A nanobody against a cupin from Zoogloeaceae

The target is a cupin from Zoogloeaceae: MQGNLYAVEPAIRVEEAFSTLFANPVCRVERIVSFGHASPPGFWYEQDEDEWVVLLVGSAALAFADGRVLDLCAGDWTSLPARCRHRVESVSDDALWLAVHCRADEA

The starting binder is a nanobody, numbered sequentially along its chain: QVQLQESGGGLVEAGGSLRLSCLGSGLFSRYGNYGWFRQAPGKEREFVASIITSSGSTNYADSVKGRFTISRDNAKNTVYLQMSSLKPEDTAVYYCAGGKTYLYIVWGQGTQVTVSS

Folding the sequences together gives this model.
Amino acid sequence: MQGNLYAVEPAIRVEEAFSTLFANPVCRVERIVSFGHASPPGFWYEQDEDEWVVLLVGSAALAFADGRVLDLCAGDWTSLPARCRHRVESVSDDALWLAVHCRADEA
Amino acid sequence: QVQLQESGGGLVEAGGSLRLSCLGSGLFSRYGNYGWFRQAPGKEREFVASIITSSGSTNYADSVKGRFTISRDNAKNTVYLQMSSLKPEDTAVYYCAGGKTYLYIVWGQGTQVTVSS
């Protein structure tokens, strides 16, 4: 199986923004197309998996529960440990992400 | 075409209770976080409650803690908001939301809750 991360179809629908590129019982790789919508105030994300994510196109700002804000431009990556609460403070209309989720250590 | 459909709104007297439901269709299992938001006339949409699919962890706005309970029934693809001890200040359109990391949020159409004194 092969593909190109930047090959995004025109007029992609909202429910098609997440594409699973690889998955097994312990990890998952997804490509994510953002439509430029920041997280609504008070809406936080948290998950049981460890995550590594890279912004491939565009710009974004991630906010964390401790008040830290991480600004990202294309090529920047970060890791989000399991249960790390985060939200997207801002994101550009063209943002494209690659996320890797792995079962958190303890298994 | 993921659709979130709210129900259970209506008119209720202060001190009363209502249970809102949010039924998901299509790709409901793809979202890792579900929540309820509300918008009163002339105000911005505000967070009410959320539930994390994988852990079951919940979070509540301070104004509803102890009165509202969010829950999920995976078999029915439904998220609930149990509202108790309702106050006139809770009057708003309530929106269900489903989201996944990096800003992908699907909104329902909203259901009106009106609390009379």

All structures and outcomes described here are computed predictions, and none comes from a measurement.

The first design combines N59R and Y104W. The binder's Asn59, in CDR2, has no lasting contact with the target, while Tyr104, in CDR3, lies against the target's Val14, Ala17, Phe18 and Phe35. The pair is predicted to render the binder less potent than the starting design, which remains the current lead. The variant cannot be placed reliably on the target. Tryptophan may be too bulky for that hydrophobic patch, but the effects of the two substitutions cannot be separated.

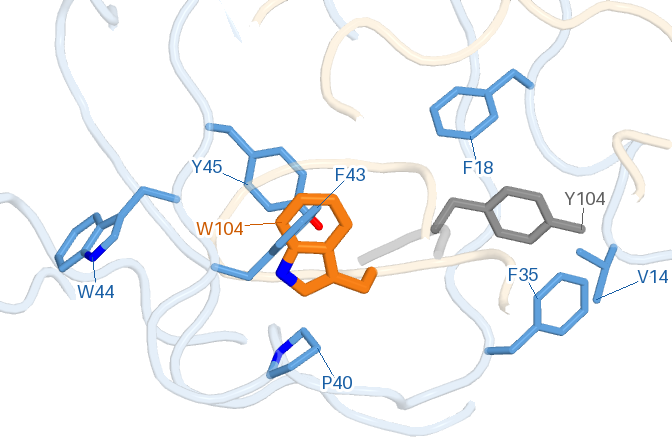
Y104W is laid onto the earlier design's pose near target Val14, Phe18 and Phe35, with the old side chain gray, the new one orange and the target's residues blue. In every panel, a dashed line is a polar contact in that particular model; the discussion ignores those that don't recur across predictions.

The next design carries N33Y and K100W. In CDR1, Asn33 touches the target's Phe43 and Tyr45 and hydrogen-bonds to the backbone of its Trp44. In CDR3, Lys100 rests on target Phe18 and forms a salt bridge with target Glu30. Predicted recognition is poorer in this variant. No dependable binding mode emerges, and either large ring, or both, could be responsible.

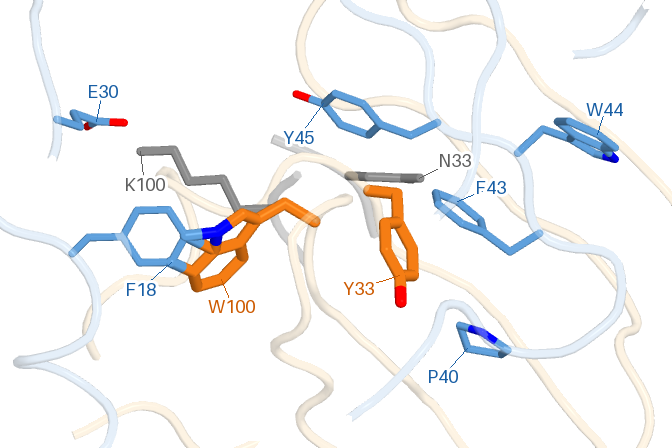
N33Y and K100W are shown with target Phe18, Glu30, Phe43, Trp44 and Tyr45.

L103E puts an acid in place of a CDR3 leucine that only grazes the target's His37, Tyr45 and Val88. The computed binding call is no change, and the substitution is not kept. Glu103 meets target Phe18, and the binder gains contacts with target Gly42, Phe43 and Tyr45, but its Tyr104 leaves target Ala17 and Phe18. These shifts may roughly cancel.

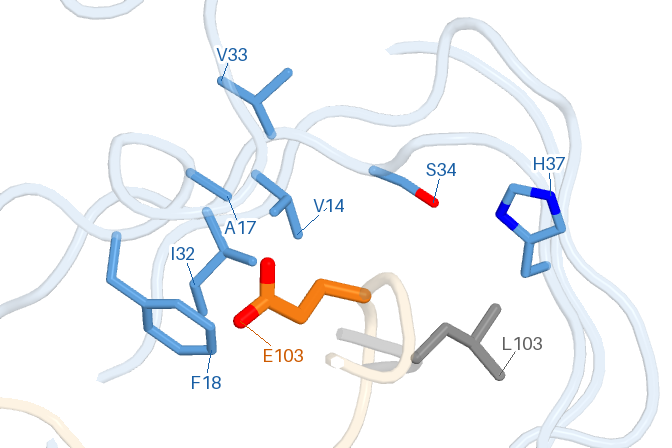
L103E is shown with target Val14, Ala17, Phe18 and His37.

K100F, made alone, replaces the lysine that touches target Phe18 and pairs with target Glu30. The variant is predicted to be affinity-lowering, and its position on the target is uncertain. Phenylalanine offers neither a charge nor a hydrogen-bonding group, which may be a drawback at this partly polar site, though there are no modelled contacts to confirm it.

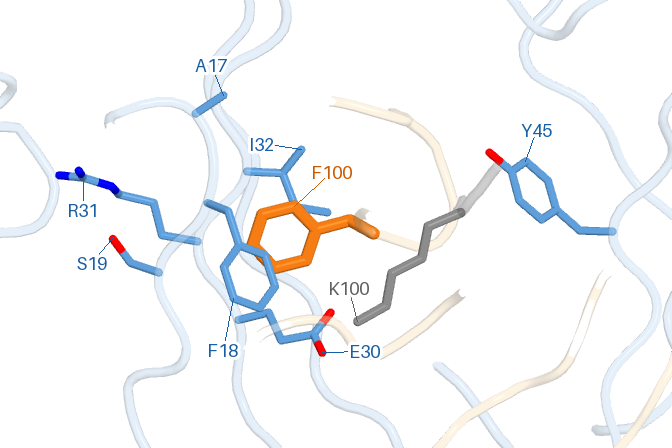
K100F is shown with target Phe18, Glu30, Ile32 and Tyr45.

G35K adds a long, charged side chain to a CDR1 position where glycine just brushes target Phe43. The substitution is expected to leave the binder less potent than the current lead. The complex is poorly defined, but a plausible reading is that lysine finds too little room beside the target's ring, or disturbs the nanobody's own packing.

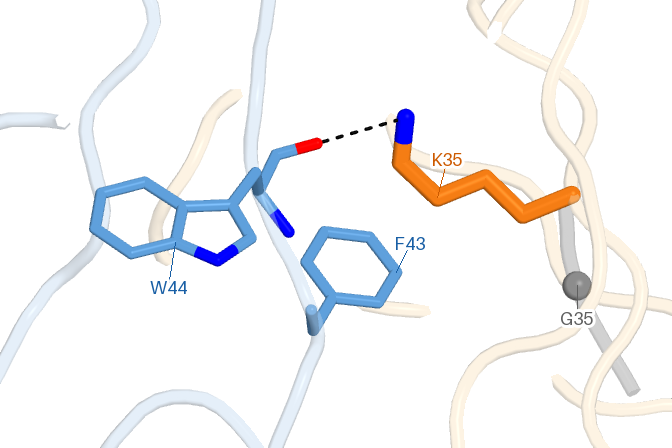
G35K is shown with target Phe43 and Trp44.

K100R keeps the positive charge of the lysine that contacts target Phe18 and Glu30, but spreads it over a flat guanidinium group. Modelled recognition is better, and this design becomes the current lead. Arg100 retains both contacts, although it comes close to the like charge of target Arg28. Nearby, the binder's Thr101 gains a hydrogen bond to target His86, and its Leu103 reaches target Phe18 as its Tyr104 withdraws from target Ala17 and Phe18. The benefit may therefore lie in how CDR3 settles around the arginine.

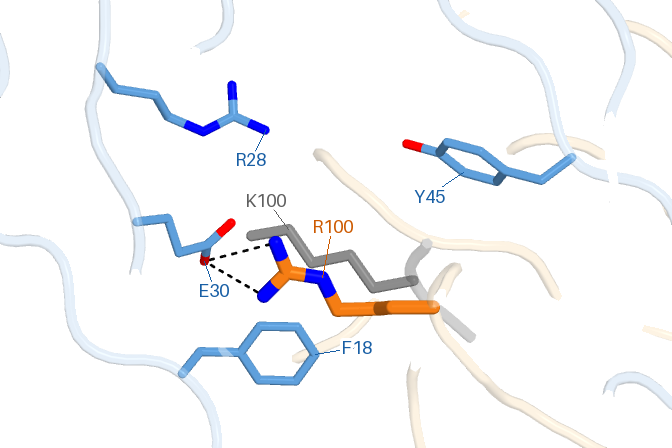
K100R is shown with target Phe18, Arg28, Glu30 and Tyr45.

Y31P and S54G are made together. Tyr31 of CDR1 leans on target Arg28, and Ser54 of CDR2 skims target Gln47 and Asp48. The predicted binding call is a loss, with no trustworthy placement of the binder. Proline restricts a backbone and glycine loosens one, so a change in either loop's shape could contribute, as could removal of the tyrosine ring.

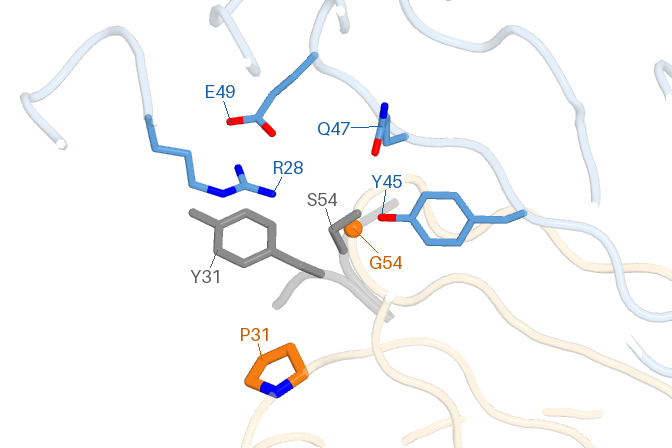
Y31P and S54G are laid onto the earlier design's pose near target Arg28, Tyr45, Gln47 and Glu49.

Another design pairs N33L with Y104P. The binder's Asn33 contacts target Phe43, Tyr45 and the Trp44 backbone, while its Tyr104 now sits against target Val14, Phe35 and His37. The variant is computed to be affinity-enhancing, and both substitutions pass into the current lead. Leu33 gives up the hydrogen bond but lies along target Phe43, Trp44 and Tyr45, an aromatic stretch that should suit a nonpolar side chain. Pro104 stays against target Phe35 and His37 and may steady CDR3, where the Leu103 backbone gains a hydrogen bond to that histidine. The binder's Val2 and Leu27 lose some contact with the target's Val14 and Glu15 region. Neither substitution can be credited alone.

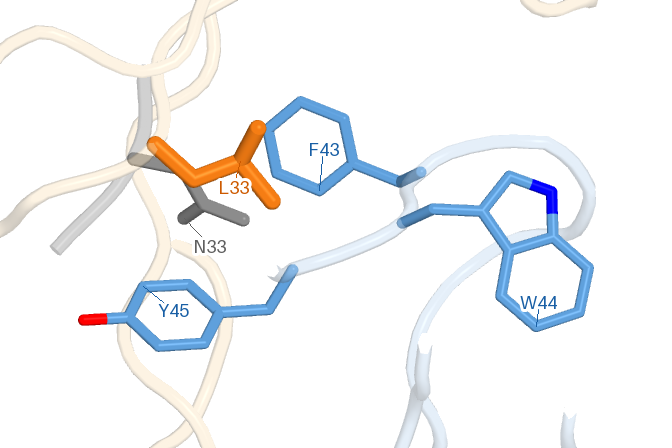
N33L is shown with target Phe43, Trp44 and Tyr45.

Y34H and I105W alter a CDR1 tyrosine with only a glancing contact to target Phe43 and a CDR3 isoleucine seated on target Pro40 and Phe43. Together they are predicted to make the binder far less potent than the current lead. No reliable arrangement is found. Tryptophan may overfill the isoleucine's space, although the histidine could also unsettle CDR1.

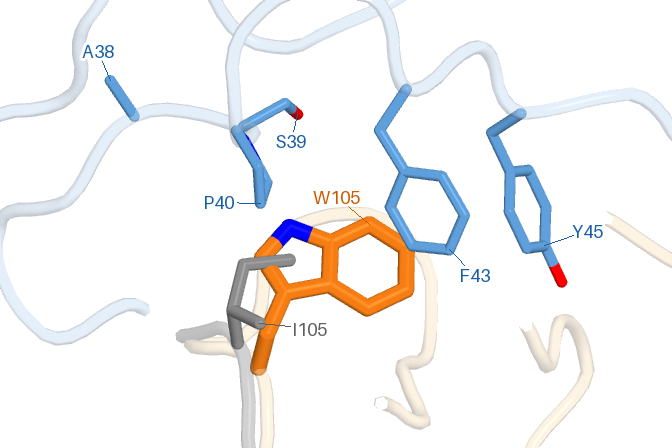
I105W is shown with target Ser39, Pro40, Phe43 and Tyr45.

T101K lengthens a CDR3 residue that touches the target's Tyr45 and His86 and hydrogen-bonds to the latter. Predicted recognition is better, and the design becomes the current lead. Lys101 preserves those contacts and adds a hydrogen bond to target Gln47 and a salt bridge with target Glu51. Its hydrocarbon stem probably maintains the packing while its amine reaches partners too distant for threonine. Elsewhere, the binder's Tyr102 and Leu103 gain contact with target Phe18 and Phe35, respectively, and its Arg100 is no longer close to target Arg28.

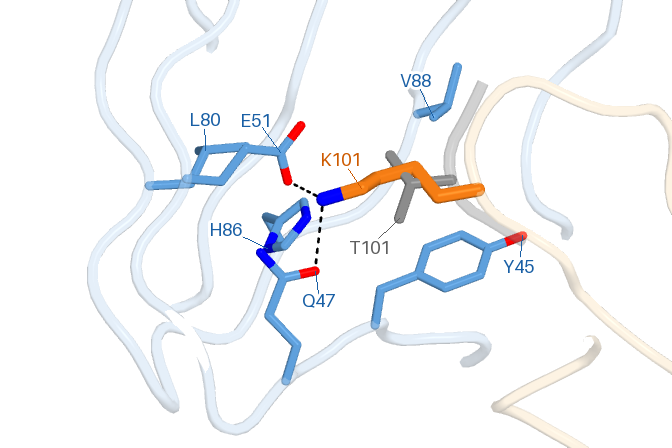
T101K is shown with target Tyr45, Gln47, Glu51 and His86.

L33Q exchanges the leucine lying along target Phe43, Trp44 and Tyr45 for a polar amide. The computed binding call is a large loss. Gln33 keeps target Phe43 and hydrogen-bonds to the target's Trp44 backbone, but the packing against Trp44 and Tyr45 disappears, and the binder's Tyr102 parts from target Val53. This single change suggests that covering the aromatic stretch is worth more than a hydrogen bond to its backbone.

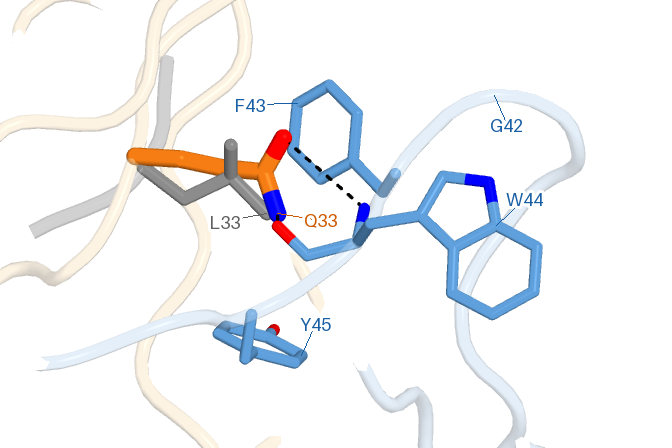
L33Q is shown with target Gly42, Phe43, Trp44 and Tyr45.

G32D places an acid at a CDR1 glycine that has no persistent partner on the target. The variant is predicted to be affinity-preserving and is not carried forward. Asp32 touches target Tyr45 and framework Phe47 meets target Phe43, while the binder's Asn59 loses its hydrogen bond to the backbone of target Gly42. The exchange appears to be about even.

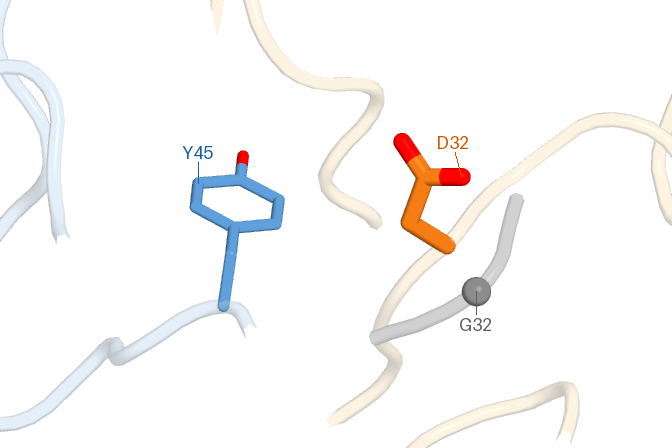
G32D is shown beside target Tyr45.

G99R and R100T shift an arginine one place along CDR3. In the current lead, Gly99 lightly contacts target Phe43 and Tyr45, and Arg100 rests on target Phe18. The pair is expected to render the binder much less potent. Arg99 hydrogen-bonds to target Ser39 and touches target Phe43, and Thr100 still reaches target Phe18. However, the binder's Tyr102 loses that phenylalanine, and its Leu103 loses the backbone bond to target His37. Making room for a large residue at position 99 may displace the loop, though the threonine may share the cost.

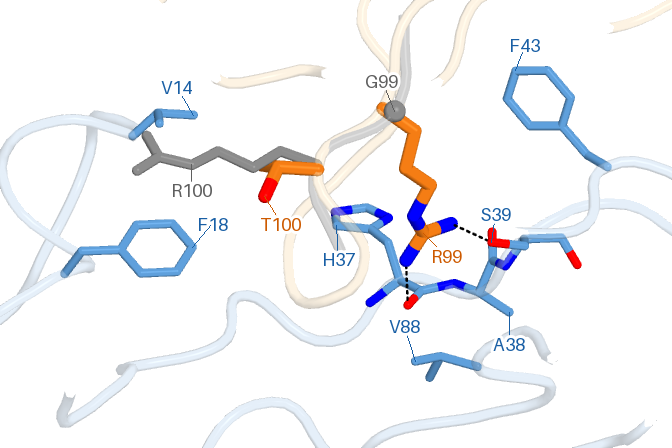
G99R and R100T are shown with target Phe18, His37, Ser39 and Phe43.

I52R puts a positive charge where a CDR2 isoleucine lies against target Glu46. Modelled recognition is poorer. Arg52 hydrogen-bonds to the backbone of that glutamate but forms no salt bridge with it, and the original packing is gone. A nearby acid does not guarantee an ion pair, and the new bond may not repay the cost of stripping water from arginine.

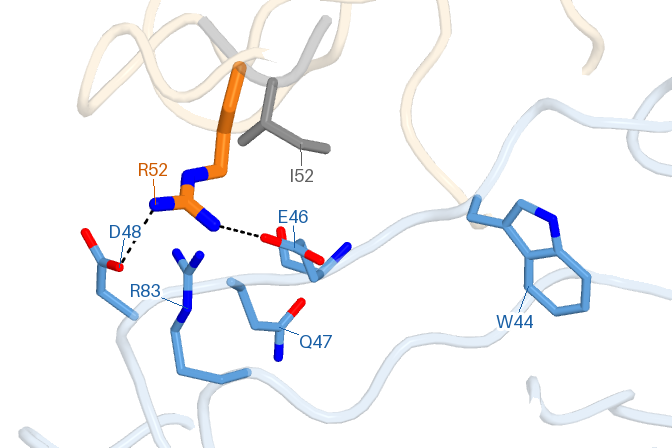
I52R is shown with target Trp44, Glu46, Gln47 and Asp48.

The design with Y102I and I105R changes two CDR3 residues. Tyr102 nestles among the target's Phe18, Ile32, Val53 and Trp97, and hydrogen-bonds to target Glu51 and, through its own backbone, to target Ser34. Ile105 covers target Pro40 and Phe43. The predicted binding call is a large loss, and the binder has no well-defined position. Isoleucine lacks tyrosine's reach and hydroxyl, while arginine brings charge to a nonpolar surface, so either could be harmful.

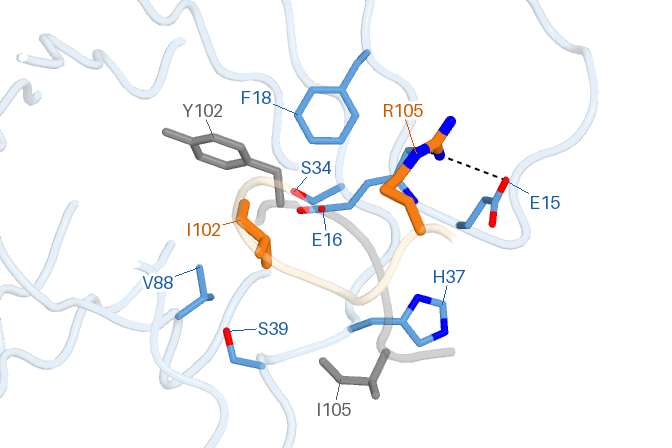
Y102I and I105R are shown with target Phe18, Ser34, His37 and Ser39.

R100K restores the original lysine where the current lead's arginine touches target Phe18. The variant is computed to be affinity-lowering. Lys100 keeps that contact and makes a salt bridge with target Glu30, yet the binder's Tyr102 slips off target Phe18. Arginine is thus preferred to lysine in two backgrounds, perhaps for its effect on neighbouring residues, since ion pairing does not explain the preference.

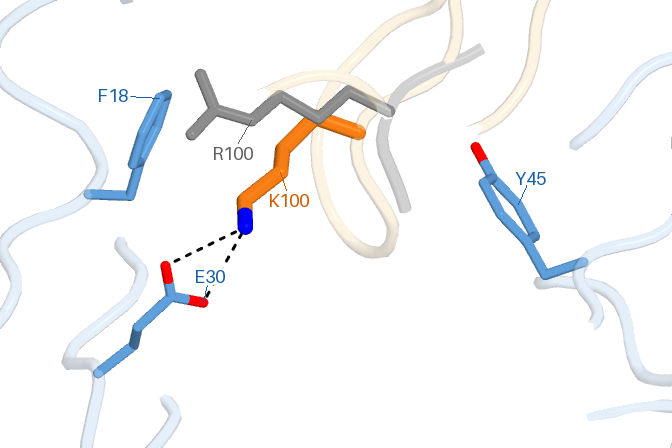
R100K is shown with target Phe18, Glu30 and Tyr45.

G35M and Y102Q replace the glycine at the edge of target Phe43 and the tyrosine that reaches target Phe18, Ile32, Glu51, Val53 and Trp97. These substitutions are predicted to leave the binder far less potent than the current lead. No credible complex is available to inspect. Glutamine would probably fill the tyrosine's largely hydrophobic site poorly, and methionine, like lysine earlier, may be too large for position 35.

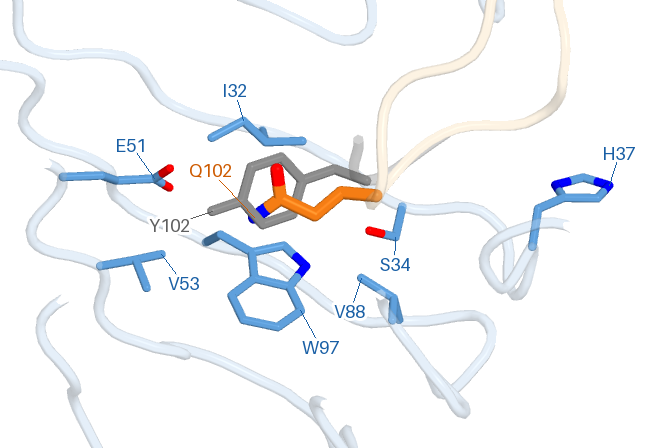
Y102Q is shown with target Ile32, Ser34, Glu51, Val53 and Trp97.

L33Q is next combined with G99A. The binder's Leu33 spans target Phe43, Trp44 and Tyr45, and its Gly99 sits at the fringe of the same stretch. Predicted recognition is much poorer. Gln33 hydrogen-bonds to the backbone of target Trp44 and Glu46 but retains packing only with target Phe43, while Ala99 touches target Phe43 and Tyr45. Because L33Q alone carries a large penalty, it is the likely cause, and the added contacts do not rescue it.

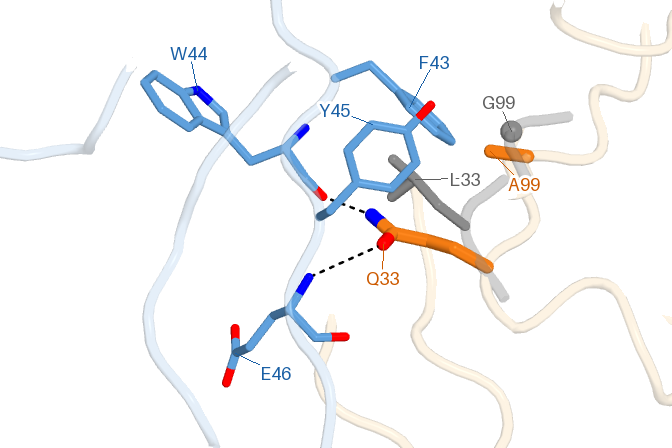
L33Q and G99A are shown with target Phe43, Trp44, Tyr45 and Glu46.

S57Y and R100Y introduce tyrosines at a CDR2 serine in marginal contact with target Glu46 and Arg85 and at the arginine resting on target Phe18. The computed binding call is no change, so the current lead stands. Tyr57 lies against target Arg85 and hydrogen-bonds to it, whereas Tyr100 makes only faint contacts. Among other shifts, the binder's Lys101 gains a backbone hydrogen bond to target His37, and its Tyr102, Pro104 and Trp107 lose target Phe18, His37 and Pro40, respectively. A gain in CDR2 may offset a loss in CDR3, but both substitutions could equally be neutral.

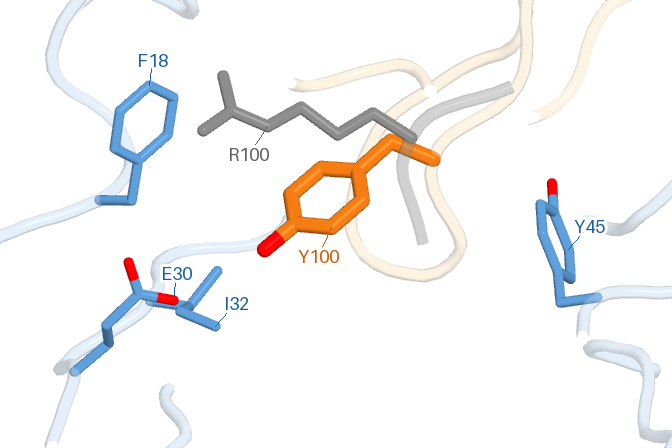
R100Y is shown with target Phe18, Glu30, Ile32 and Tyr45.

The best design overall carries N33L, K100R, T101K and Y104P. It is predicted to bind far better than the starting nanobody, and its interface is modelled with moderate confidence.

Its sequence is: QVQLQESGGGLVEAGGSLRLSCLGSGLFSRYGLYGWFRQAPGKEREFVASIITSSGSTNYADSVKGRFTISRDNAKNTVYLQMSSLKPEDTAVYYCAGGRKYLPIVWGQGTQVTVSS

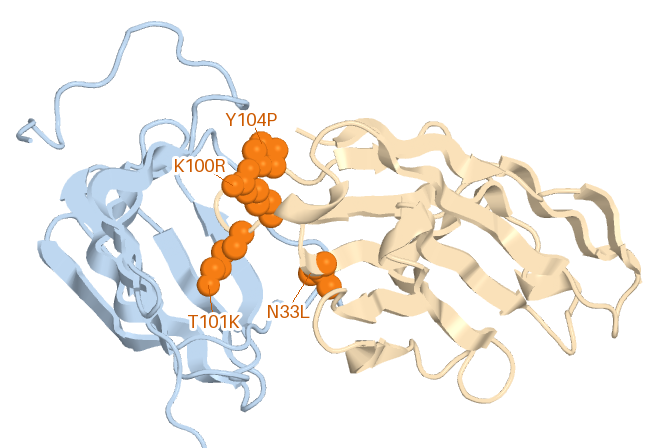
The whole final complex is shown with the target pale blue, the binder pale orange and the side chains that differ from the start as orange spheres.

The predictions favor a binder that covers the target's loop from Pro40 to Tyr45 with nonpolar side chains. Leucine at binder position 33 is the clearest case, supported by Ile105 and the framework residues Phe37, Phe47 and Trp107. In CDR3, they favor arginine over lysine at 100, beside target Phe18, and lysine at 101, long enough to reach target Gln47 and Glu51. Tyrosine at 102 joins hydrophobic packing to a hydrogen bond with the same glutamate, while the binder's Leu103 and Pro104 hold target Phe35 and His37. The evidence for positions 102, 104 and 105 comes only from paired substitutions and is less certain.

The predictions disfavor a polar amide in place of the binder's Leu33, arginine in place of its Ile52, and long side chains at its Gly35 and possibly Gly99. They also argue against giving up the ring at 102 or adding bulk or charge at 105. Extra hydrogen bonds and salt bridges appear to help against this target when the packing already in place is preserved.